Biochemist: A helix-borne tryptophan stands out in this site on a MaoC-like domain-containing protein from a Rhodobiaceae bacterium.

The target sequence is: MNYKIGQKLDKWTFLVKQEYLVTWSQVLNDPNPIHLDNKKVEELGLGNKCINQGPANIAYILNCISSNFPEYQLIKINNKLNGNVFSDDRVSVEGQISDIEKKNDYLILSLFLDLHTQNQNNVLSSNAVIRLPNR

The starting design, an 87-residue minibinder, is: QSLVEPAFQFIDVLKQAADEREEEGEEEDEESEEASAFALRFASLLRERIQNGEELTKEVLVEIFKEANGSNPSDIAKIFFFALLQR

Computed backbone of the complex, before any changes:
Amino acid sequence: MNYKIGQKLDKWTFLVKQEYLVTWSQVLNDPNPIHLDNKKVEELGLGNKCINQGPANIAYILNCISSNFPEYQLIKINNKLNGNVFSDDRVSVEGQISDIEKKNDYLILSLFLDLHTQNQNNVLSSNAVIRLPNR
Amino acid sequence: QSLVEPAFQFIDVLKQAADEREEEGEEEDEESEEASAFALRFASLLRERIQNGEELTKEVLVEIFKEANGSNPSDIAKIFFFALLQR
């Protein structure tokens, strides 16, 4: 594969459903009502839908990466969370290659990724460094 | 359609992340030790379920995750597990 700096990744999308937030609360052992009770979210002035878990938002970034590079190994990821993903949102993750370092046995790619929803831009920005097998 | 291969890939990713923290010359810290222990527990429980003839569903994977983790799952384990379940 011939990768280029600035090359865009294939977009990854996902429809967030409330039942997933319930599962995430069980997995996280975290019964915080902002994930489970939209009235609590309203009381706190954070919106009118349940708020998705932060780790799940980062996982959308990883799924964009894995869909484009199935054999990737994550070296490093830095995330800036600027907003919330809400129940019923349509998540879109877009990205591009920001740097390429070619080694004998593997490639190192630096990626910039951005998560947005139908209502919000730049909900999550990520810089990832991944390793790919050569060829 | 089977979750078996993705579940083993998840285990491999966790083991590799723990190994890389050790290679960077950091002393083992509590989080690195927990990540390695979680990977081993998850793998053991996954193999046991498969040996017992259980079908691997997302619900079964959630059960394994809860049993493999202590009271507080590590952030890395959570993120990769969410990625597995969202595939």

How do the two meet?

Structural biologist: All the structures and outcomes here are computed predictions, untested by experiment. That tryptophan, the target's Trp24, lies on a largely nonpolar surface with Val27, Leu28, Pro55, Ile58, Ala59 and Leu62. The binder lays helix 4 across it. Binder helix 3 meets the target's Gln26 and Val27, while helix 1 reaches Gln73 on a target strand.

Biochemist: What consequence does p.Phe65Gln in the binder have for binding?

Structural biologist: Predicted binding becomes weaker than for the starting design, our baseline. Phe65, on helix 3, rests against the target's Val27, and the variant has no reliable placement. Polar glutamine is probably a poor cover for valine's methyl groups.

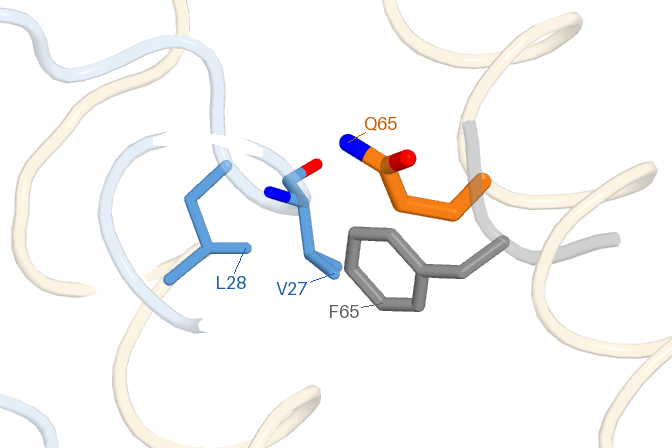
The p.Phe65Gln change beside target Val27 and Leu28, with the old side chain gray, the new one orange and target residues blue. Throughout, dashed lines are the polar contacts of just the one model drawn; a bond that most other predictions lack is treated as absent in the text.

Biochemist: Describe how the p.Val62Lys variant binds compared with the baseline.

Structural biologist: It is predicted to bind more weakly. The binder's Val62, also on helix 3, touches the same target Val27. Lysine's contacts are uncertain, but a long, charged side chain plausibly suits this nonpolar spot less well.

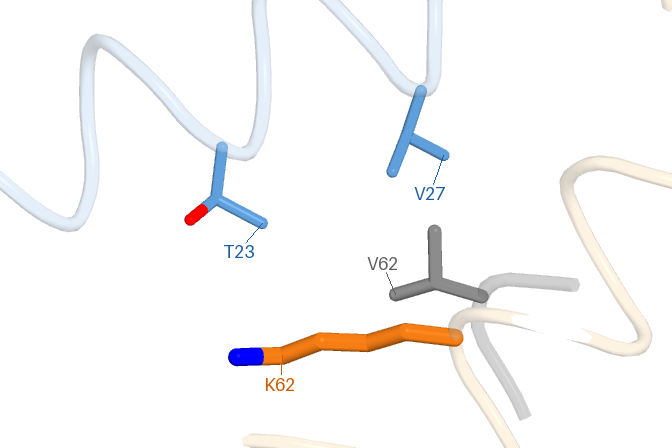
The p.Val62Lys change near target Thr23 and Val27.

Biochemist: Does p.Leu85Phe weaken the interaction?

Structural biologist: Yes, in the prediction it does. Leu85, on binder helix 4, leans on the target's Trp24. Aromatic rings can pair well, but no dependable arrangement emerges here. Perhaps the rigid ring fits against the tryptophan less easily than leucine does.

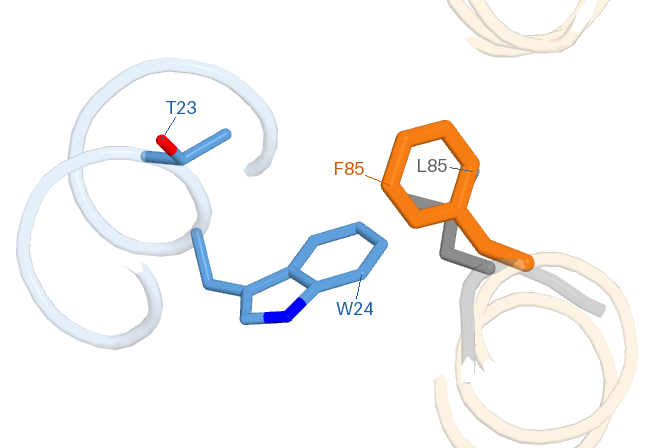
The p.Leu85Phe change near target Thr23 and Trp24.

Biochemist: What does p.Val62Thr do to binding?

Structural biologist: Binding is expected to weaken. Threonine nearly matches valine's shape, with a hydroxyl replacing a methyl. Its contacts are unresolved, but together with the lysine result, this suggests that the side chain facing the target's Val27 should be nonpolar.

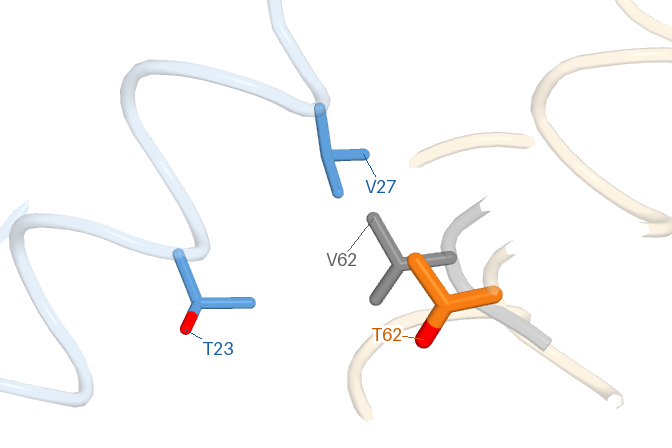
The p.Val62Thr change near target Thr23 and Val27.

Biochemist: How does the p.Phe80Val variant compare with the baseline?

Structural biologist: Its modelled binding is weaker. From binder helix 4, Phe80 spans the target's helical Leu62 and strand residue Leu74. The variant cannot be placed with confidence, though valine is probably too short to reach both.

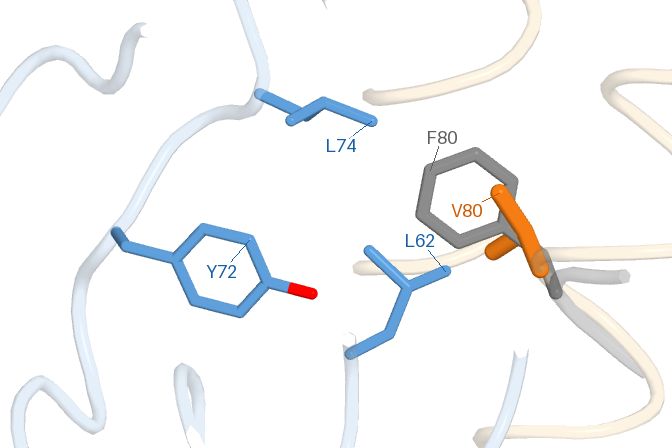
The p.Phe80Val change with target Leu62, Tyr72 and Leu74.

Biochemist: Does p.Ala83Thr weaken the interaction?

Structural biologist: Yes, it is predicted to. Ala83, on binder helix 4, hydrogen-bonds through its backbone to the target's Asn63. Threonine has the same backbone, so I suspect its branched side chain crowds this close approach, although there is no trustworthy structure to show it.

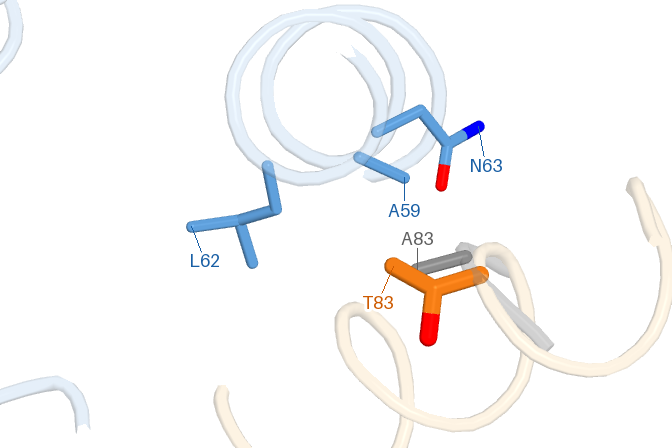
The p.Ala83Thr change with target Ala59, Leu62 and Asn63.

Biochemist: What consequence do p.Lys66Asp and p.Ile79Leu have together?

Structural biologist: Computed binding becomes weaker. The binder's Lys66, on helix 3, lies against the target's Gln26, and Ile79, on helix 4, nestles among target Pro55, Ile58, Ala59 and Leu62. One change shortens a side chain and reverses its charge, while the other moves a branch. The new contacts are unclear, and either change could be responsible.

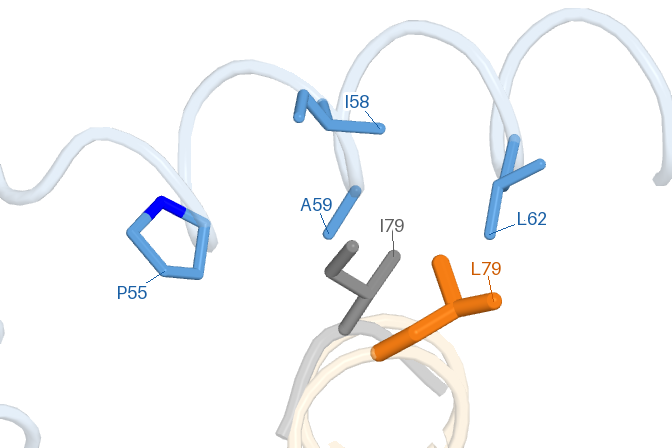
The p.Ile79Leu change, with the variant laid onto the earlier design's pose, beside target Pro55, Ile58, Ala59 and Leu62.

Biochemist: Describe the p.Phe81Trp variant relative to the baseline.

Structural biologist: It is expected to bind more weakly. Phe81, on binder helix 4, contacts the target's Val27. Where tryptophan would settle is uncertain, but its larger ring system may not fit the space that phenylalanine occupies.

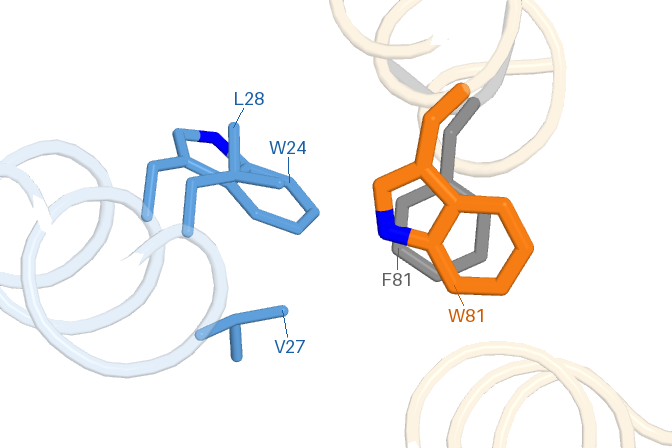
The p.Phe81Trp change with target Trp24, Val27 and Leu28.

Biochemist: Does p.Phe65Thr weaken binding?

Structural biologist: Yes, the modelled interaction weakens, and the binder's position becomes doubtful. Threonine is smaller and more polar than phenylalanine, so it likely leaves the target's Val27 less well covered.

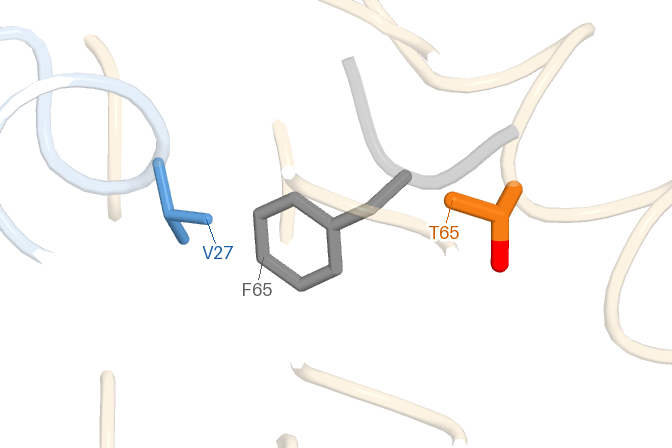
The p.Phe65Thr change beside target Val27.

Biochemist: What is the effect of p.Phe65Leu?

Structural biologist: Predicted binding becomes weaker, with no clear arrangement at the target's Val27. Because leucine is nonpolar, polarity alone cannot explain the results at binder position 65. The size or flat shape of the ring seems to matter.

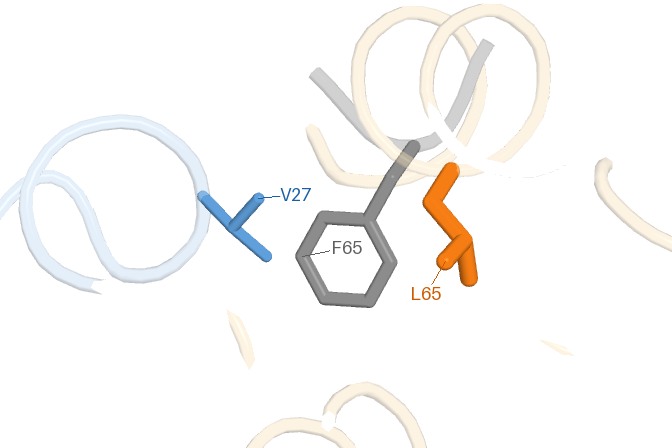
The p.Phe65Leu change beside target Val27.

Biochemist: How does the p.Ile79Glu variant bind compared with the baseline?

Structural biologist: More weakly, according to the prediction. The binder's isoleucine occupies the nonpolar patch around target Pro55 and Ile58. Glutamate has no settled position, and burying its charge there would presumably carry a cost in lost hydration.

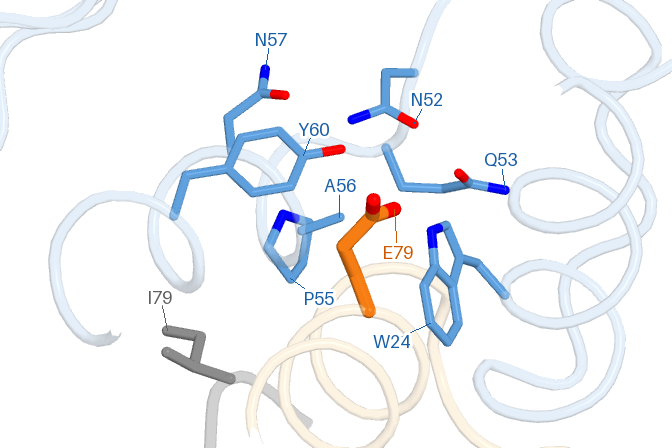
The p.Ile79Glu change, with the variant laid onto the earlier design's pose, near target residues including Trp24, Pro55, Ala56 and Tyr60.

Biochemist: Does p.Ala83Ile weaken the interaction?

Structural biologist: Yes, the computed interaction weakens, and I cannot tell whether the backbone bond to the target's Asn63 survives. Polar threonine and nonpolar isoleucine both fall short of alanine, which points to limited room at binder position 83.

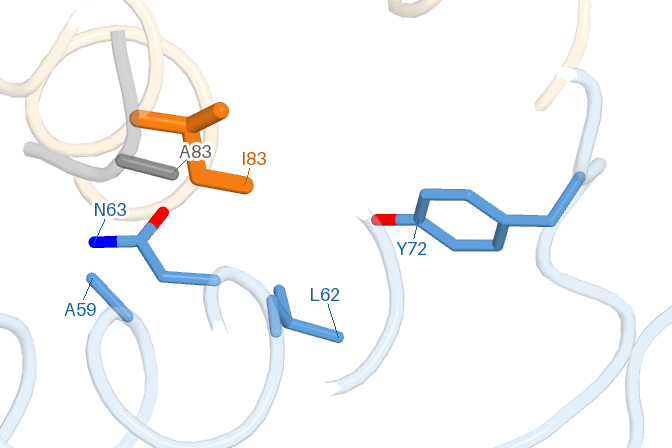
The p.Ala83Ile change with target Ala59, Leu62, Asn63 and Tyr72.

Biochemist: What follows from combining p.Phe65Met and p.Pro73Arg?

Structural biologist: Binding is predicted to weaken, and the complex is poorly defined. Methionine replaces the ring against the target's Val27 with a flexible chain. The binder's Pro73 makes no lasting target contact, but may stiffen its loop. The result fits a preference for phenylalanine at 65, though the two effects cannot be separated.

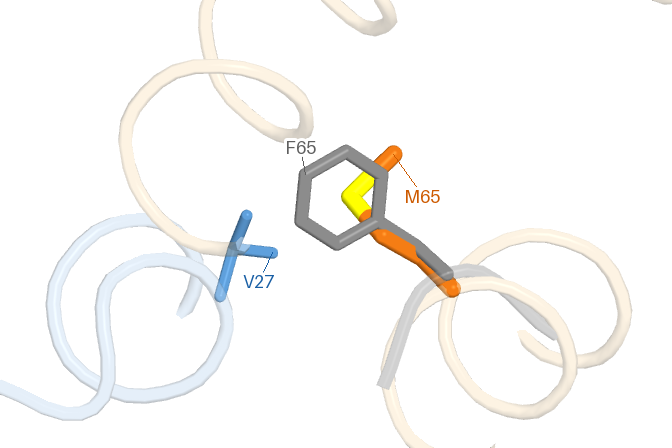
The p.Phe65Met change, with the variant laid onto the earlier design's pose, beside target Val27.

Biochemist: Describe how the p.Ile79Phe variant compares with the baseline.

Structural biologist: It binds more weakly in the model. Phenylalanine is nonpolar, like the target's patch at Pro55, Ile58, Ala59 and Leu62, yet no convincing fit replaces isoleucine's. The particular shape of the side chain may count as well as its greasiness.

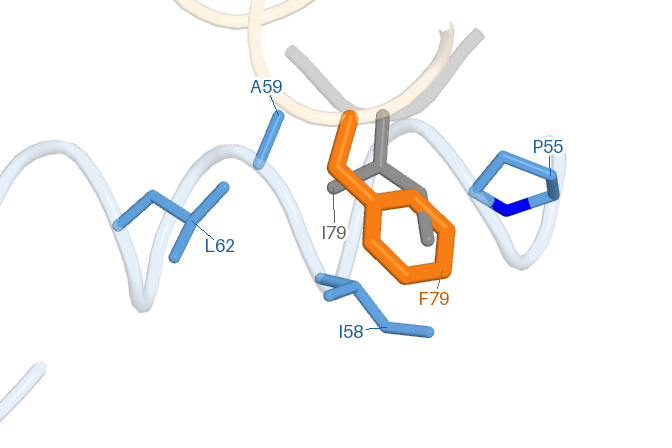
The p.Ile79Phe change with target Pro55, Ile58, Ala59 and Leu62.

Biochemist: Do p.Glu20Leu and p.Phe82Ile together weaken the interaction?

Structural biologist: No, it is predicted to tighten greatly, and this variant becomes the baseline. On binder helix 1, Glu20's hydrogen bond to the target's Gln73 gives way to a glancing touch from leucine. On helix 4, Ile82 keeps phenylalanine's contacts with target Trp24, Val27, Leu28 and Ala56, and trades Pro55 for Ala59.

The binder's Gln86 also gains contact with target Ala59 and hydrogen bonds to the backbones of Ala56 and Tyr60. A smaller residue at 82 may let helix 4 seat more snugly, but neither change can be credited alone.

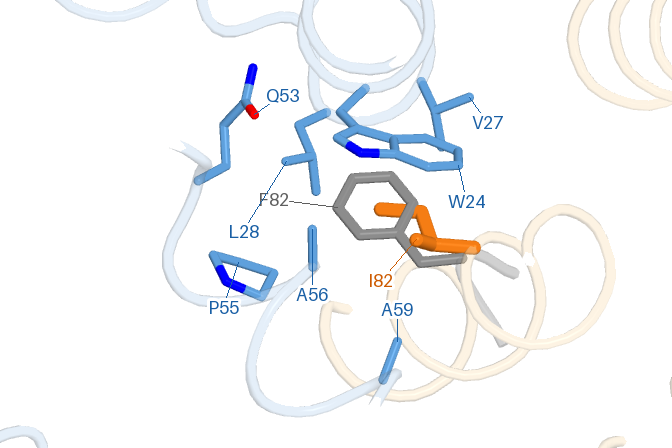
The p.Phe82Ile change among target Trp24, Val27, Leu28, Gln53, Pro55, Ala56 and Ala59.

Biochemist: What consequence does p.Ile79Trp have on that baseline?

Structural biologist: Predicted binding becomes stronger, and the change is kept. Ile79 here touches the target's Pro55, Ile58 and Ala59. Tryptophan retains Pro55 and Ile58, leaves Ala59 and reaches Ile77 on a target strand. Elsewhere, binder Glu26 gains a salt bridge to target Lys76, binder Ile82 picks up target Pro55, and binder Gln86 loses its bond to the target's Tyr60 backbone.

The long indole may cover nonpolar surface that the other side chains miss. However, those belong to the earlier baseline, so the comparison with phenylalanine is not a clean one.

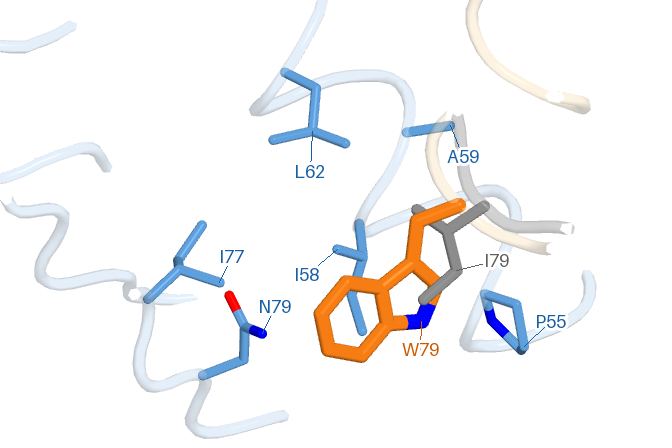
The p.Ile79Trp change among target Pro55, Ile58, Ala59, Leu62, Ile77 and Asn79.

Biochemist: How does the p.Glu23Asn variant bind compared with the baseline?

Structural biologist: It is predicted to bind about as well, so the baseline stays. Glu23, on binder helix 1, forms a salt bridge with the target's Arg131, whereas the shorter, neutral asparagine finds no stable partner. Binder Leu20 also loses contact with Arg131, and binder Glu26 loses its bridge to target Lys76. Meanwhile, binder Gln16 meets target Gln73 and binder Arg87 hydrogen-bonds to target Asn63, which may offset the losses.

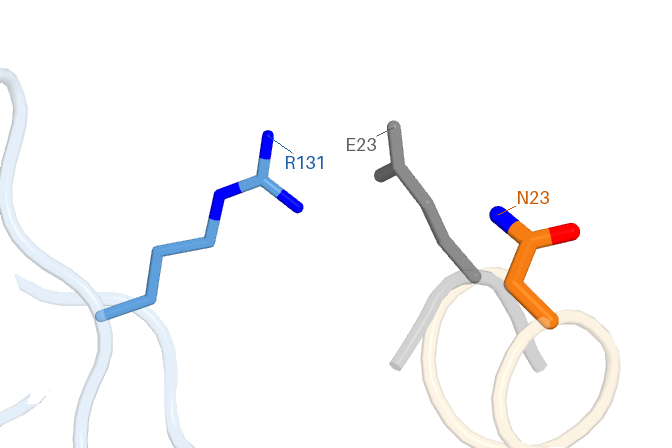
The p.Glu23Asn change beside target Arg131.

Biochemist: Does p.Glu23Gln weaken the interaction?

Structural biologist: No, the modelled interaction is essentially unaffected, and the binder keeps Glu23. Glutamine has glutamate's reach and replaces the salt bridge to the target's Arg131 with a hydrogen bond. Both neutral variants suggest that this charge pair adds little, perhaps because water competes for it.

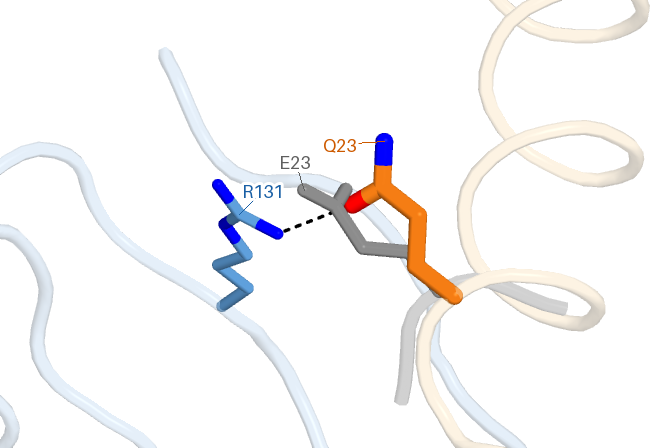
The p.Glu23Gln change beside target Arg131.

Biochemist: What does p.Ala17Gln do to binding?

Structural biologist: Binding is predicted to strengthen, and the change joins the baseline. Ala17, on binder helix 1, only grazes the target's Leu74. Glutamine lies against that leucine and hydrogen-bonds to its backbone, so its length and amide tip probably help secure helix 1 to the strand. Binder Arg87 also gains a hydrogen bond to target Asn63, while the bridge from binder Glu26 to target Lys76 disappears.

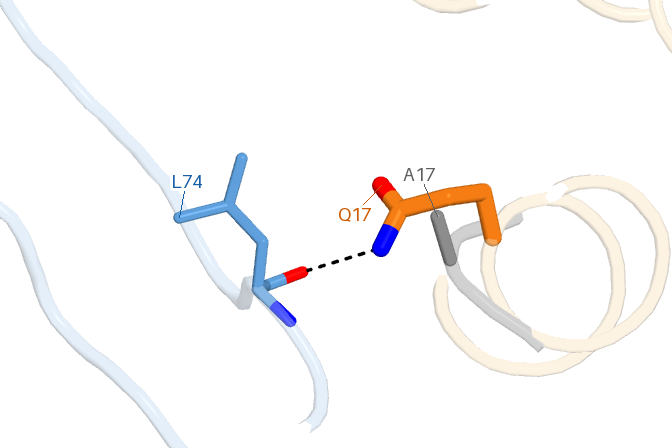
The p.Ala17Gln change beside target Leu74.

Biochemist: Which design comes out best overall?

Structural biologist: The one carrying p.Ala17Gln, p.Glu20Leu, p.Ile79Trp and p.Phe82Ile. It is predicted to bind far better than the start, with a confidently modelled interface.

Its sequence is: QSLVEPAFQFIDVLKQQADLREEEGEEEDEESEEASAFALRFASLLRERIQNGEELTKEVLVEIFKEANGSNPSDIAKWFFIALLQR

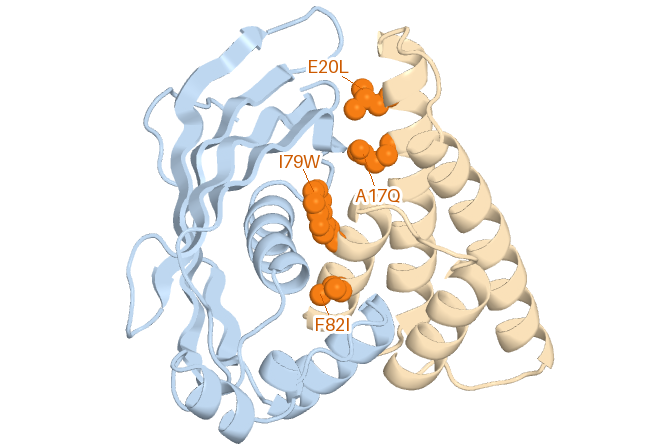
The whole final complex, with the target pale blue, the binder pale orange and the side chains that differ from the start as orange spheres.

Biochemist: So what does this target want from a binder?

Structural biologist: The predictions favor a closely fitted nonpolar face on binder helix 4. That means tryptophan at 79 reaching target Ile77, phenylalanine at 80 spanning target Leu62 and Leu74, phenylalanine at 81 against target Val27, a small alanine at 83, and leucine at 85 against target Trp24. Isoleucine at 82 sits centrally, though its support comes only in combination with leucine at 20. On helix 3, the binder's Val62 and Phe65 complete the cover over target Val27.

Around that core, the predictions favor hydrogen bonds from binder Gln17 and Gln86 to the target's backbone, and from binder Gln86 and Arg87 to its Asn63. The salt bridges appear dispensable. The changes to avoid, on these predictions, are polar residues at binder position 62, a negative charge at 79, loss of the rings at 65 or 80, and added bulk at 81, 83 or 85.